# Redesigning a minibinder against a DUF5606 domain-containing protein

The target is a DUF5606 domain-containing protein from Wocania.

Target sequence: MGLDKVLAISGKPGLYKLIAQTRGGFVAESLIDNKRISVSVQQNVSVLSEIAIYTLTEEVPLRQVFTTIKDKEKGGQTSVKPKDSKDKLEEYFFDVLPDYDEDRVYASDIKKVLQWYNLLHQHNMLSLLDDENNEVKIHDEEE

Starting minibinder: SRMTFEQLLRRFIRLRREQVEIRREEEGYVSPRAERVLEELKEYYDVIKNLLAKYGGDPERAVREFMERYKGAPGEIDIVFKILEKLLRFYRRQ

This is the structural model for those sequences.
Amino acid sequence: MGLDKVLAISGKPGLYKLIAQTRGGFVAESLIDNKRISVSVQQNVSVLSEIAIYTLTEEVPLRQVFTTIKDKEKGGQTSVKPKDSKDKLEEYFFDVLPDYDEDRVYASDIKKVLQWYNLLHQHNMLSLLDDENNEVKIHDEEE
Amino acid sequence: SRMTFEQLLRRFIRLRREQVEIRREEEGYVSPRAERVLEELKEYYDVIKNLLAKYGGDPERAVREFMERYKGAPGEIDIVFKILEKLLRFYRRQ
């Protein structure tokens, strides 16, 4: 399971795991309360693996942003809280993605990124950030 | 604690280099623009450092002269200018 199975649903707090496809949509499970809901294809849903963050030169996948946070925090939660001031959020994000495009990425977007990262951490899902969907690097461990 | 503008620029270049390396490893590709901007920052680093020294570490005056001197230069100079302006804003807020 990777970030391709983790969803953000418009109008609903937190993140969801994709559980099953249905005829008119899918079943998703909330990371916040573990309750399952039926989601129609008509709702605005974002798959985390498809989200990218604007920078001055290129878009950077959210997975890569999360990996940078994970490395910075040594696998722990973020040292700045999502509810902290705009200045603290922006100062933190400079160390994460220094060339992020300030004209397109707002403090509210930074807050959301931190909230999502902390949810993944809280549920022991930071292993989903491994680069397994890029290449098969496990084969290099052959003895 | 608080970083000088020179230290902030060095930190930016290091962090950006690390991000470009991660992108290359994970995607197998990095945009030519991203690579060129990184190379231009490294090439201009000593010029900016000398301008900072000329103005006693005053990054406002150093960046202003840099931008005037290199206005219209080839490459990705406009993005380099945007990066320096971003660093000035961050420097002021420390």

Everything said here about structure and binding comes from computer prediction; none of it has been measured in the laboratory.

## R23Y + F90W

The first mutant changed Arg23, in helix 1 of the binder, to tyrosine and Phe90, in helix 4, to tryptophan. Its predicted affinity was much lower than that of the starting design, which stayed the current lead.

In the lead, the binder's Arg23 hydrogen-bonded to the backbone of the target's Glu59 and packed against Pro61 and Gln64, while Phe90 sat against the target's Glu91 and Phe94. The mutant's binding pose was too uncertain to say what either new side chain did. With both mutations made together, the blame cannot be divided.

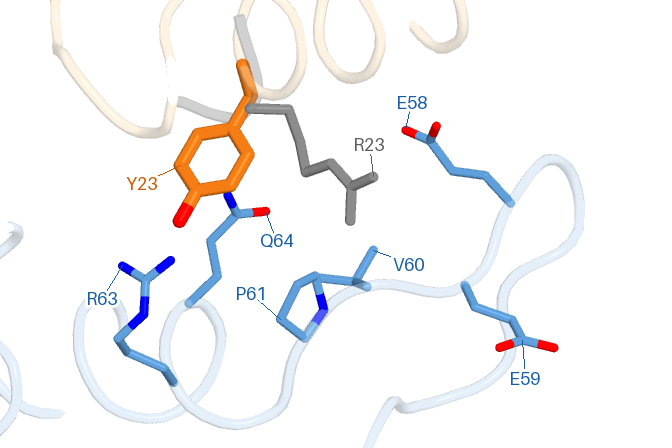
Close-up of R23Y laid onto the earlier design's pose, with the old side chain in gray, the new one in orange and the target's Glu58, Glu59, Val60, Pro61, Arg63 and Gln64 in blue. The close-ups each come from a single predicted structure, whose polar contacts are dashed; a bond that most other predictions lack is treated as absent in the text.

## L15E

Leu15, in the middle of the binder's helix 1, became glutamate. The mutation was predicted to impair binding, and the lead did not change.

Leu15 had rested on the target's Pro98. Glu15 made only slight contact with Pro98 and the target's Lys72, and a hydrogen bond from the binder's Ser31 to the target's Glu58 disappeared as well. The likely reason is polarity: a charged side chain is a poor replacement for a greasy one against proline, and the nearby lysine was not close enough to make up for it.

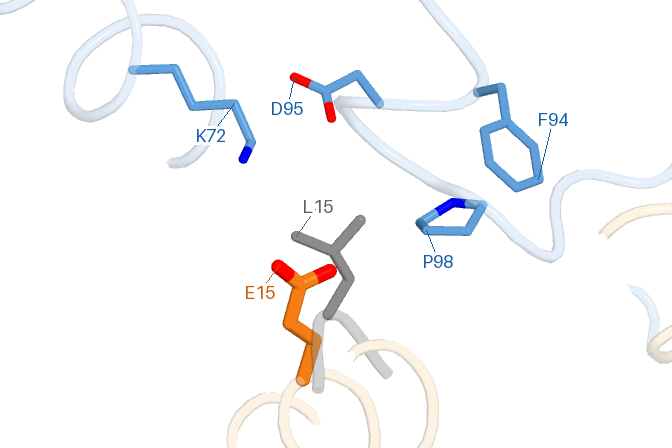
Close-up of L15E with the target's Lys72, Phe94, Asp95 and Pro98.

## E25T + E26R

Two neighboring glutamates further along helix 1 were replaced, Glu25 by threonine and Glu26 by arginine. Predicted affinity was higher, and this mutant became the current lead.

Position 25 had no lasting contact with the target before or after. At position 26, a salt bridge to the target's Arg63 gave way to one with the target's Asp71, as expected when the charge is reversed. Elsewhere, the binder's Arg11 now packed on the target's Phe94, while Arg16 lost its salt bridge to Glu58. Since one salt bridge simply replaced another at position 26, the contacts do not fully explain the gain, and the two mutations were not separated.

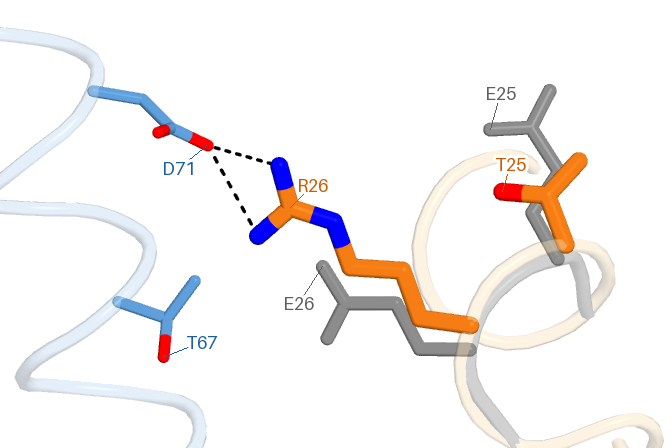
Close-up of E26R and E25T, the old binder laid onto the new pose, with the target's Thr67 and Asp71.

## E27N

Glu27, next along helix 1, became asparagine. Predicted affinity was essentially unchanged, so the lead was kept.

Glu27 had formed a salt bridge with the target's Arg63. Asparagine carries no charge and could not replace it, making only a glancing contact with the target's Asn133. The model therefore suggests that this salt bridge contributed little to binding.

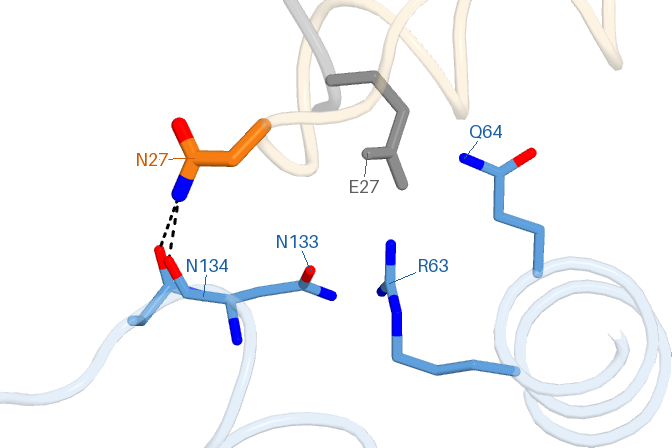
Close-up of E27N with the target's Arg63, Gln64, Asn133 and Asn134.

## R93M

Arg93, near the end of helix 4, became methionine. Predicted affinity fell sharply, and the lead stayed in place.

Arg93 had paired with the target's Glu90. Met93 packed on the target's Asp87 instead, offering an uncharged side chain to an acidic patch, which probably accounts for part of the loss. The damage also reached helix 1: Arg11 and Leu15 of the binder both lost their packing on the target's Phe94, and Arg11 ended up near Lys72, which has the same charge. A new contact between the binder's Ile22 and the target's Gln64 did not compensate.

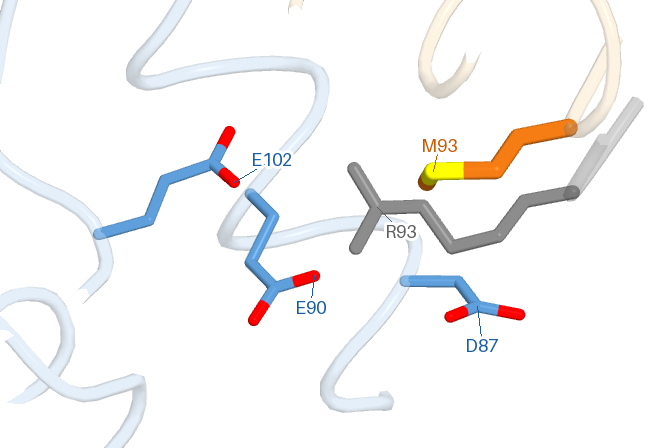
Close-up of R93M with the target's Asp87, Glu90 and Glu102.

## R11L + R93N

This mutant replaced two arginines, Arg11 in helix 1 with leucine and Arg93 in helix 4 with asparagine. The pair was predicted to impair binding, and the lead was retained.

Leu11 still packed on the target's Phe94 but lost the salt bridge that Arg11 had made with Asp95. Asn93 no longer held on to the target at all, where Arg93 had paired with Glu90. Losing positive charge opposite two acidic residues is a plausible cause. R93M had already shown position 93 to be sensitive, but the share due to R11L is unknown.

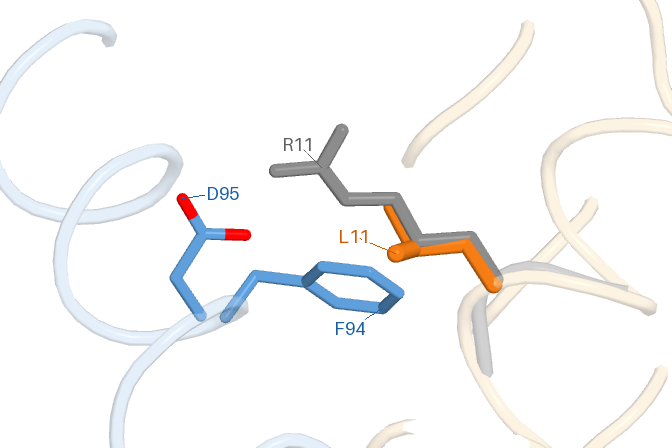
Close-up of R11L with the target's Phe94 and Asp95.

## R23Y alone

Here Arg23 was changed to tyrosine without a partner, in the current lead. Predicted affinity came out about level, and the lead was not replaced.

In this lead, Arg23 packed on the target's Glu58 and formed a salt bridge with it. Tyr23 packed on Val60 and Gln64 instead, and the binder's Ser31 lost its hydrogen bond to Glu58. Aromatic packing seems to have offset the lost charge pairing. The result also casts suspicion on F90W, or on the combination, for the steep drop in the first mutant, though the two tests used different leads.

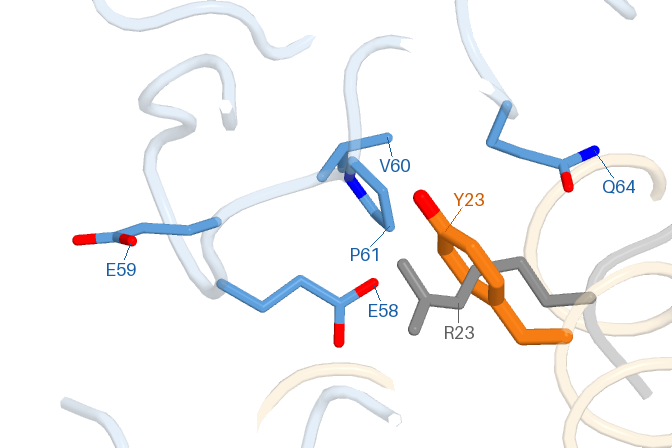
Close-up of R23Y with the target's Glu58, Glu59, Val60, Pro61 and Gln64.

## Q19K + I83L

Gln19, in helix 1, became lysine, and Ile83, in helix 4, became leucine. Predicted affinity was much lower, leaving the lead as it was.

On paper both side chains gained. Lys19 hydrogen-bonded to the target's Thr68, where Gln19 had made only weak contacts, and Leu83 packed on the target's Leu56 and Asp99, where Ile83 had barely reached Leu56. The rest of the interface shifted, however. The binder's Arg11 and Leu15 came away from the target's Phe94, and Arg26 exchanged its salt bridge with Asp71 for an unfavorable position near Arg63. Those losses may outweigh the local gains, but which mutation caused them is unclear.

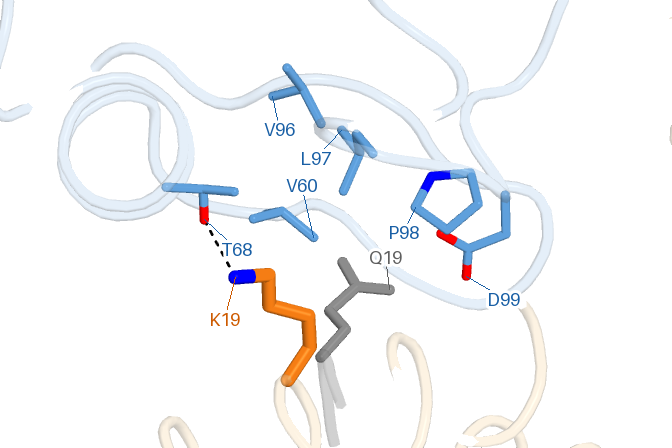
Close-up of Q19K with the target's Val60, Thr68, Val96, Leu97, Pro98 and Asp99.

## M3E

Met3, in the loop before helix 1, became glutamate. The mutation was predicted to improve binding, and the mutant became the current lead.

Neither Met3 nor Glu3 had a lasting contact with the target. Elsewhere, the binder's Leu8 gained packing on the target's Phe94, while Ser31 lost its hydrogen bond to Glu58. Nothing at position 3 itself explains the improvement.

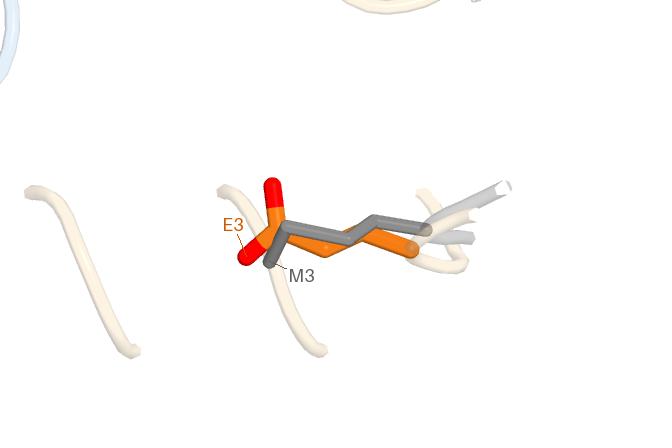
Close-up of M3E, with no target residue close enough to be drawn.

## V37I + K86R

Val37, in helix 2, became isoleucine, and Lys86, in helix 4, became arginine. Predicted affinity dropped by a large margin, so the lead stood.

Ile37 kept Val37's packing on the target's Thr57. At position 86, both side chains hydrogen-bonded to the backbone of Tyr100, and arginine added the backbone of Pro98 along with packing on Phe94, Tyr100 and Glu102. Even so, the salt bridge from Lys86 to Glu102 was lost, as were the contacts of the binder's Arg16 with Pro98 and Ile79 with Thr57. Charge cannot be the reason, since lysine and arginine are both positive. The greater bulk of the new side chains may have disturbed the fit, but the pair was not separated.

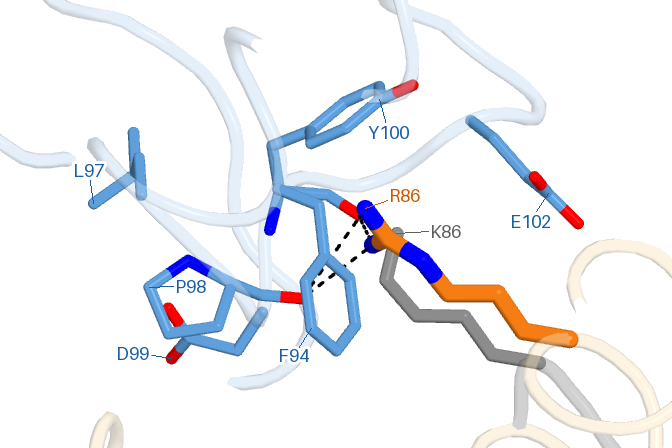
Close-up of K86R with the target's Phe94, Leu97, Pro98, Asp99, Tyr100 and Glu102.

## R16F

Arg16, in the middle of helix 1, became phenylalanine. Predicted affinity was higher, making this mutant the current lead.

Arg16 had packed on the target's Pro98 and Asp99 and formed a salt bridge with Asp99. Phe16 kept only the packing on Asp99. The binder's Arg23 now formed a salt bridge with that same aspartate, so its charge was still matched, which may be why losing Arg16 was affordable. Gln19 also gained a hydrogen bond to Thr68, and the backbone of Ser31 gained one to Glu58.

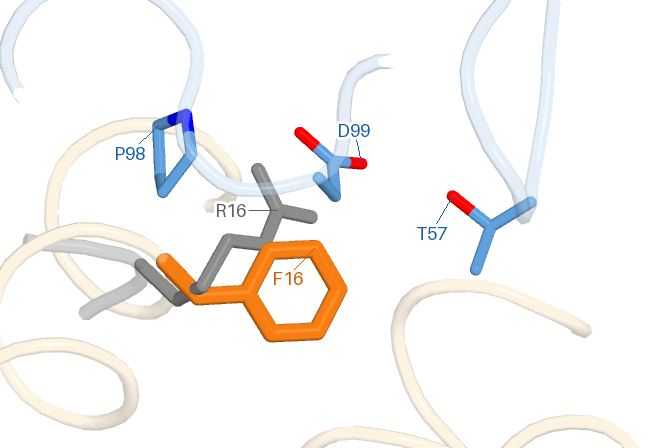
Close-up of R16F with the target's Thr57, Pro98 and Asp99.

## I22Q

Ile22, in helix 1, became glutamine. Predicted affinity barely moved, and the lead was kept.

Ile22 had packed on the target's Gln64, whereas Gln22 hydrogen-bonded to the target's Thr68. With polar residues on the target side, a polar side chain appears to serve about as well as a greasy one. Small gains and losses elsewhere in the interface gave no clear direction.

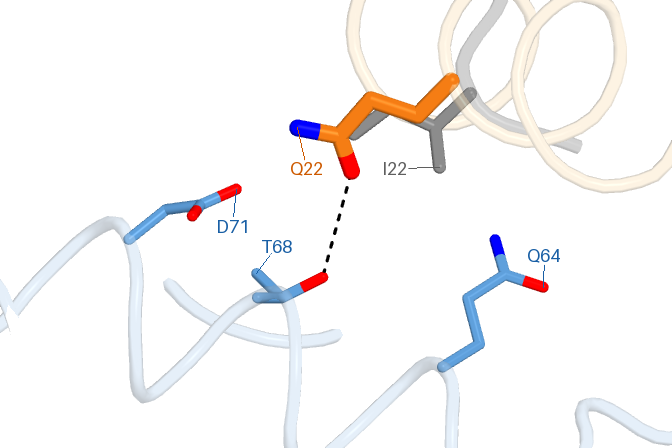
Close-up of I22Q with the target's Gln64, Thr68 and Asp71.

## Y29H

Tyr29, in the loop after helix 1, became histidine. The change was predicted to be neutral, and the lead remained.

Tyr29 had only brushed the target's Glu58, and His29 had no lasting contact. With so little interaction to lose, a flat result is unsurprising.

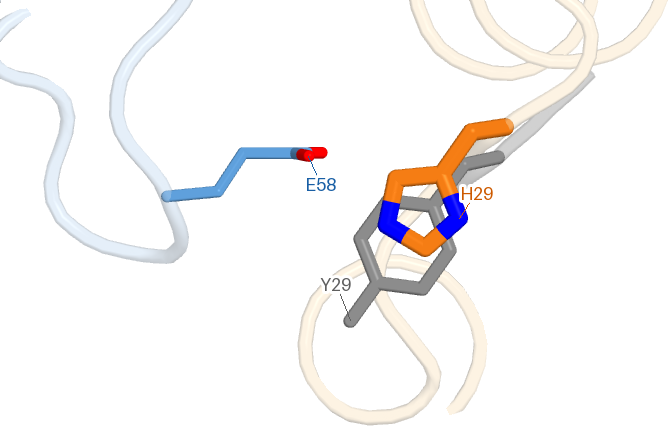
Close-up of Y29H with the target's Glu58.

## F12M + L15V

Two greasy residues of helix 1 were changed, Phe12 to methionine and Leu15 to valine. Together they were predicted to impair binding, and the lead was unchanged.

Met12 touched the same target residues as Phe12: Phe94, Pro98 and Asp99. Val15 kept Pro98 but exchanged Phe94 for Asp95, and the binder's Lys86 lost its salt bridge to Glu102. The shorter valine probably fills the space beside Phe94 less well, though losing the aromatic ring at position 12 could matter too.

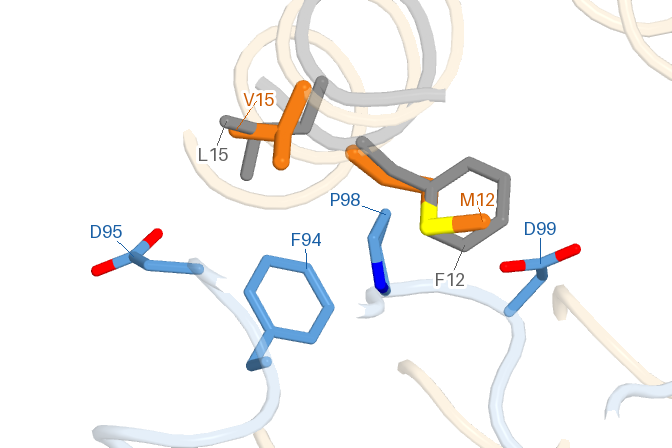
Close-up of F12M and L15V with the target's Phe94, Asp95, Pro98 and Asp99.

## R26F

Arg26, in helix 1, became phenylalanine. Predicted affinity was about the same, and the lead was not replaced.

Arg26 had packed on the target's Thr67 and formed a salt bridge with Asp71. Phe26 gave up the salt bridge and packed on Arg63, Gln64 and Thr67. Broader packing seems to have made up for the lost charge, so arginine is not strictly required here.

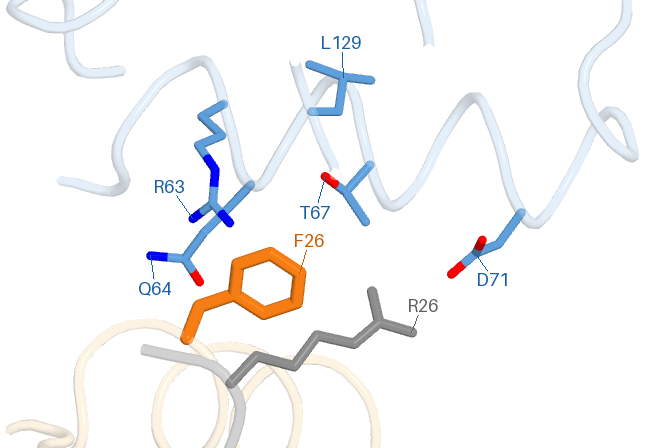
Close-up of R26F with the target's Arg63, Gln64, Thr67, Asp71 and Leu129.

## L8V + R11K

Near the start of helix 1, Leu8 became valine and Arg11 became lysine. The pair left predicted affinity much as it was, and the lead was kept.

Val8 was too short to hold Leu8's contact with the target's Phe94. Lys11 kept everything Arg11 had, both the packing on Phe94 and the salt bridge with Asp95, as its matching charge would suggest. Phe94 has other partners in the binder, which may be why losing one cost little.

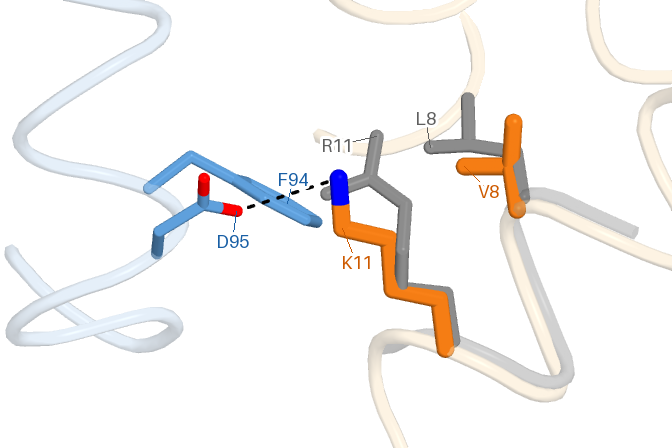
Close-up of R11K and L8V with the target's Phe94 and Asp95.

## L87W

Leu87, in helix 4, became tryptophan. Predicted affinity was far lower, and the lead held.

Trp87 still packed on the target's Phe94 and even added a hydrogen bond to the backbone of Pro98. Around it, though, the binder's Arg11 and Leu15 lost their contacts with Phe94, and Phe12 lost Asp99. The much larger side chain probably pushed its neighbors out of place.

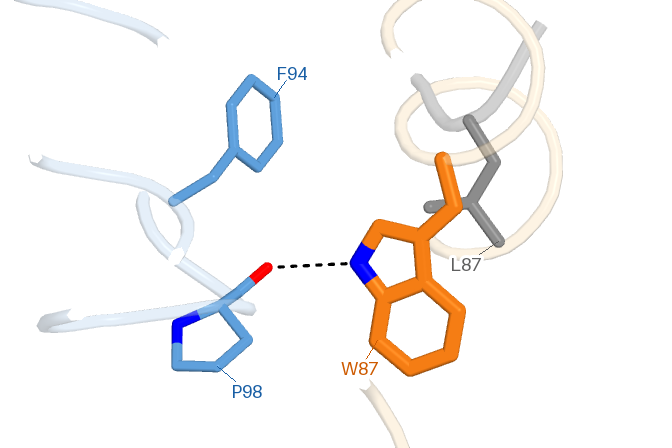
Close-up of L87W with the target's Phe94 and Pro98.

## The best design

The overall best is the R16F mutant, which carries M3E, R16F, E25T and E26R. Its predicted affinity is much higher than the starting design's, and its interface is modelled with confidence.

Final design: SRETFEQLLRRFIRLFREQVEIRRTREGYVSPRAERVLEELKEYYDVIKNLLAKYGGDPERAVREFMERYKGAPGEIDIVFKILEKLLRFYRRQ

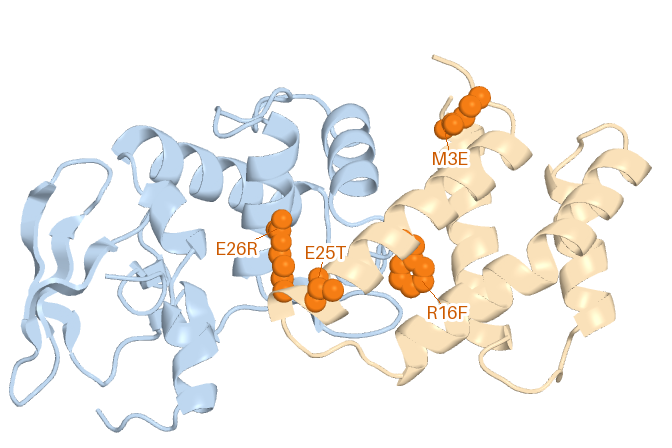
The whole final complex, with the target in pale blue, the binder in pale orange and the side chains that differ from the start as orange spheres.

## What this target wants from a binder

The predictions favor a greasy cluster around the target's Phe94 and Pro98, built from the binder's Leu8, Phe12, Leu15, Leu87 and Phe90. Position 15 wants a leucine-sized greasy side chain: glutamate was predicted to be worse, and so was valine, though valine was tested alongside F12M. Position 87 should not grow to tryptophan. Position 90 is best left as phenylalanine, a more tentative lesson because F90W was never tested alone. Position 8 has some freedom.

Around that cluster, the target is acidic and favors positive charge. Arg93, facing Glu90, looks most important, as both replacements came with losses. Position 11, facing Asp95, accepts arginine or lysine; leucine is doubtful. Lys86, facing Glu102, is best kept, since arginine did badly in company with V37I.

On the rest of helix 1, phenylalanine is favored at position 16, with Arg23 able to pair with Asp99. Positions 22, 23, 26 and 27 tolerate quite different side chains, so they are reasonable places to adjust other properties. Threonine at 25 and arginine at 26 helped as a pair, and glutamate at 3 helped for reasons the contacts do not show.

The main thing to avoid is judging a mutation by its own new contacts. Q19K + I83L and L87W both gained interactions locally, yet were predicted to bind much worse as the packing around Phe94 came apart.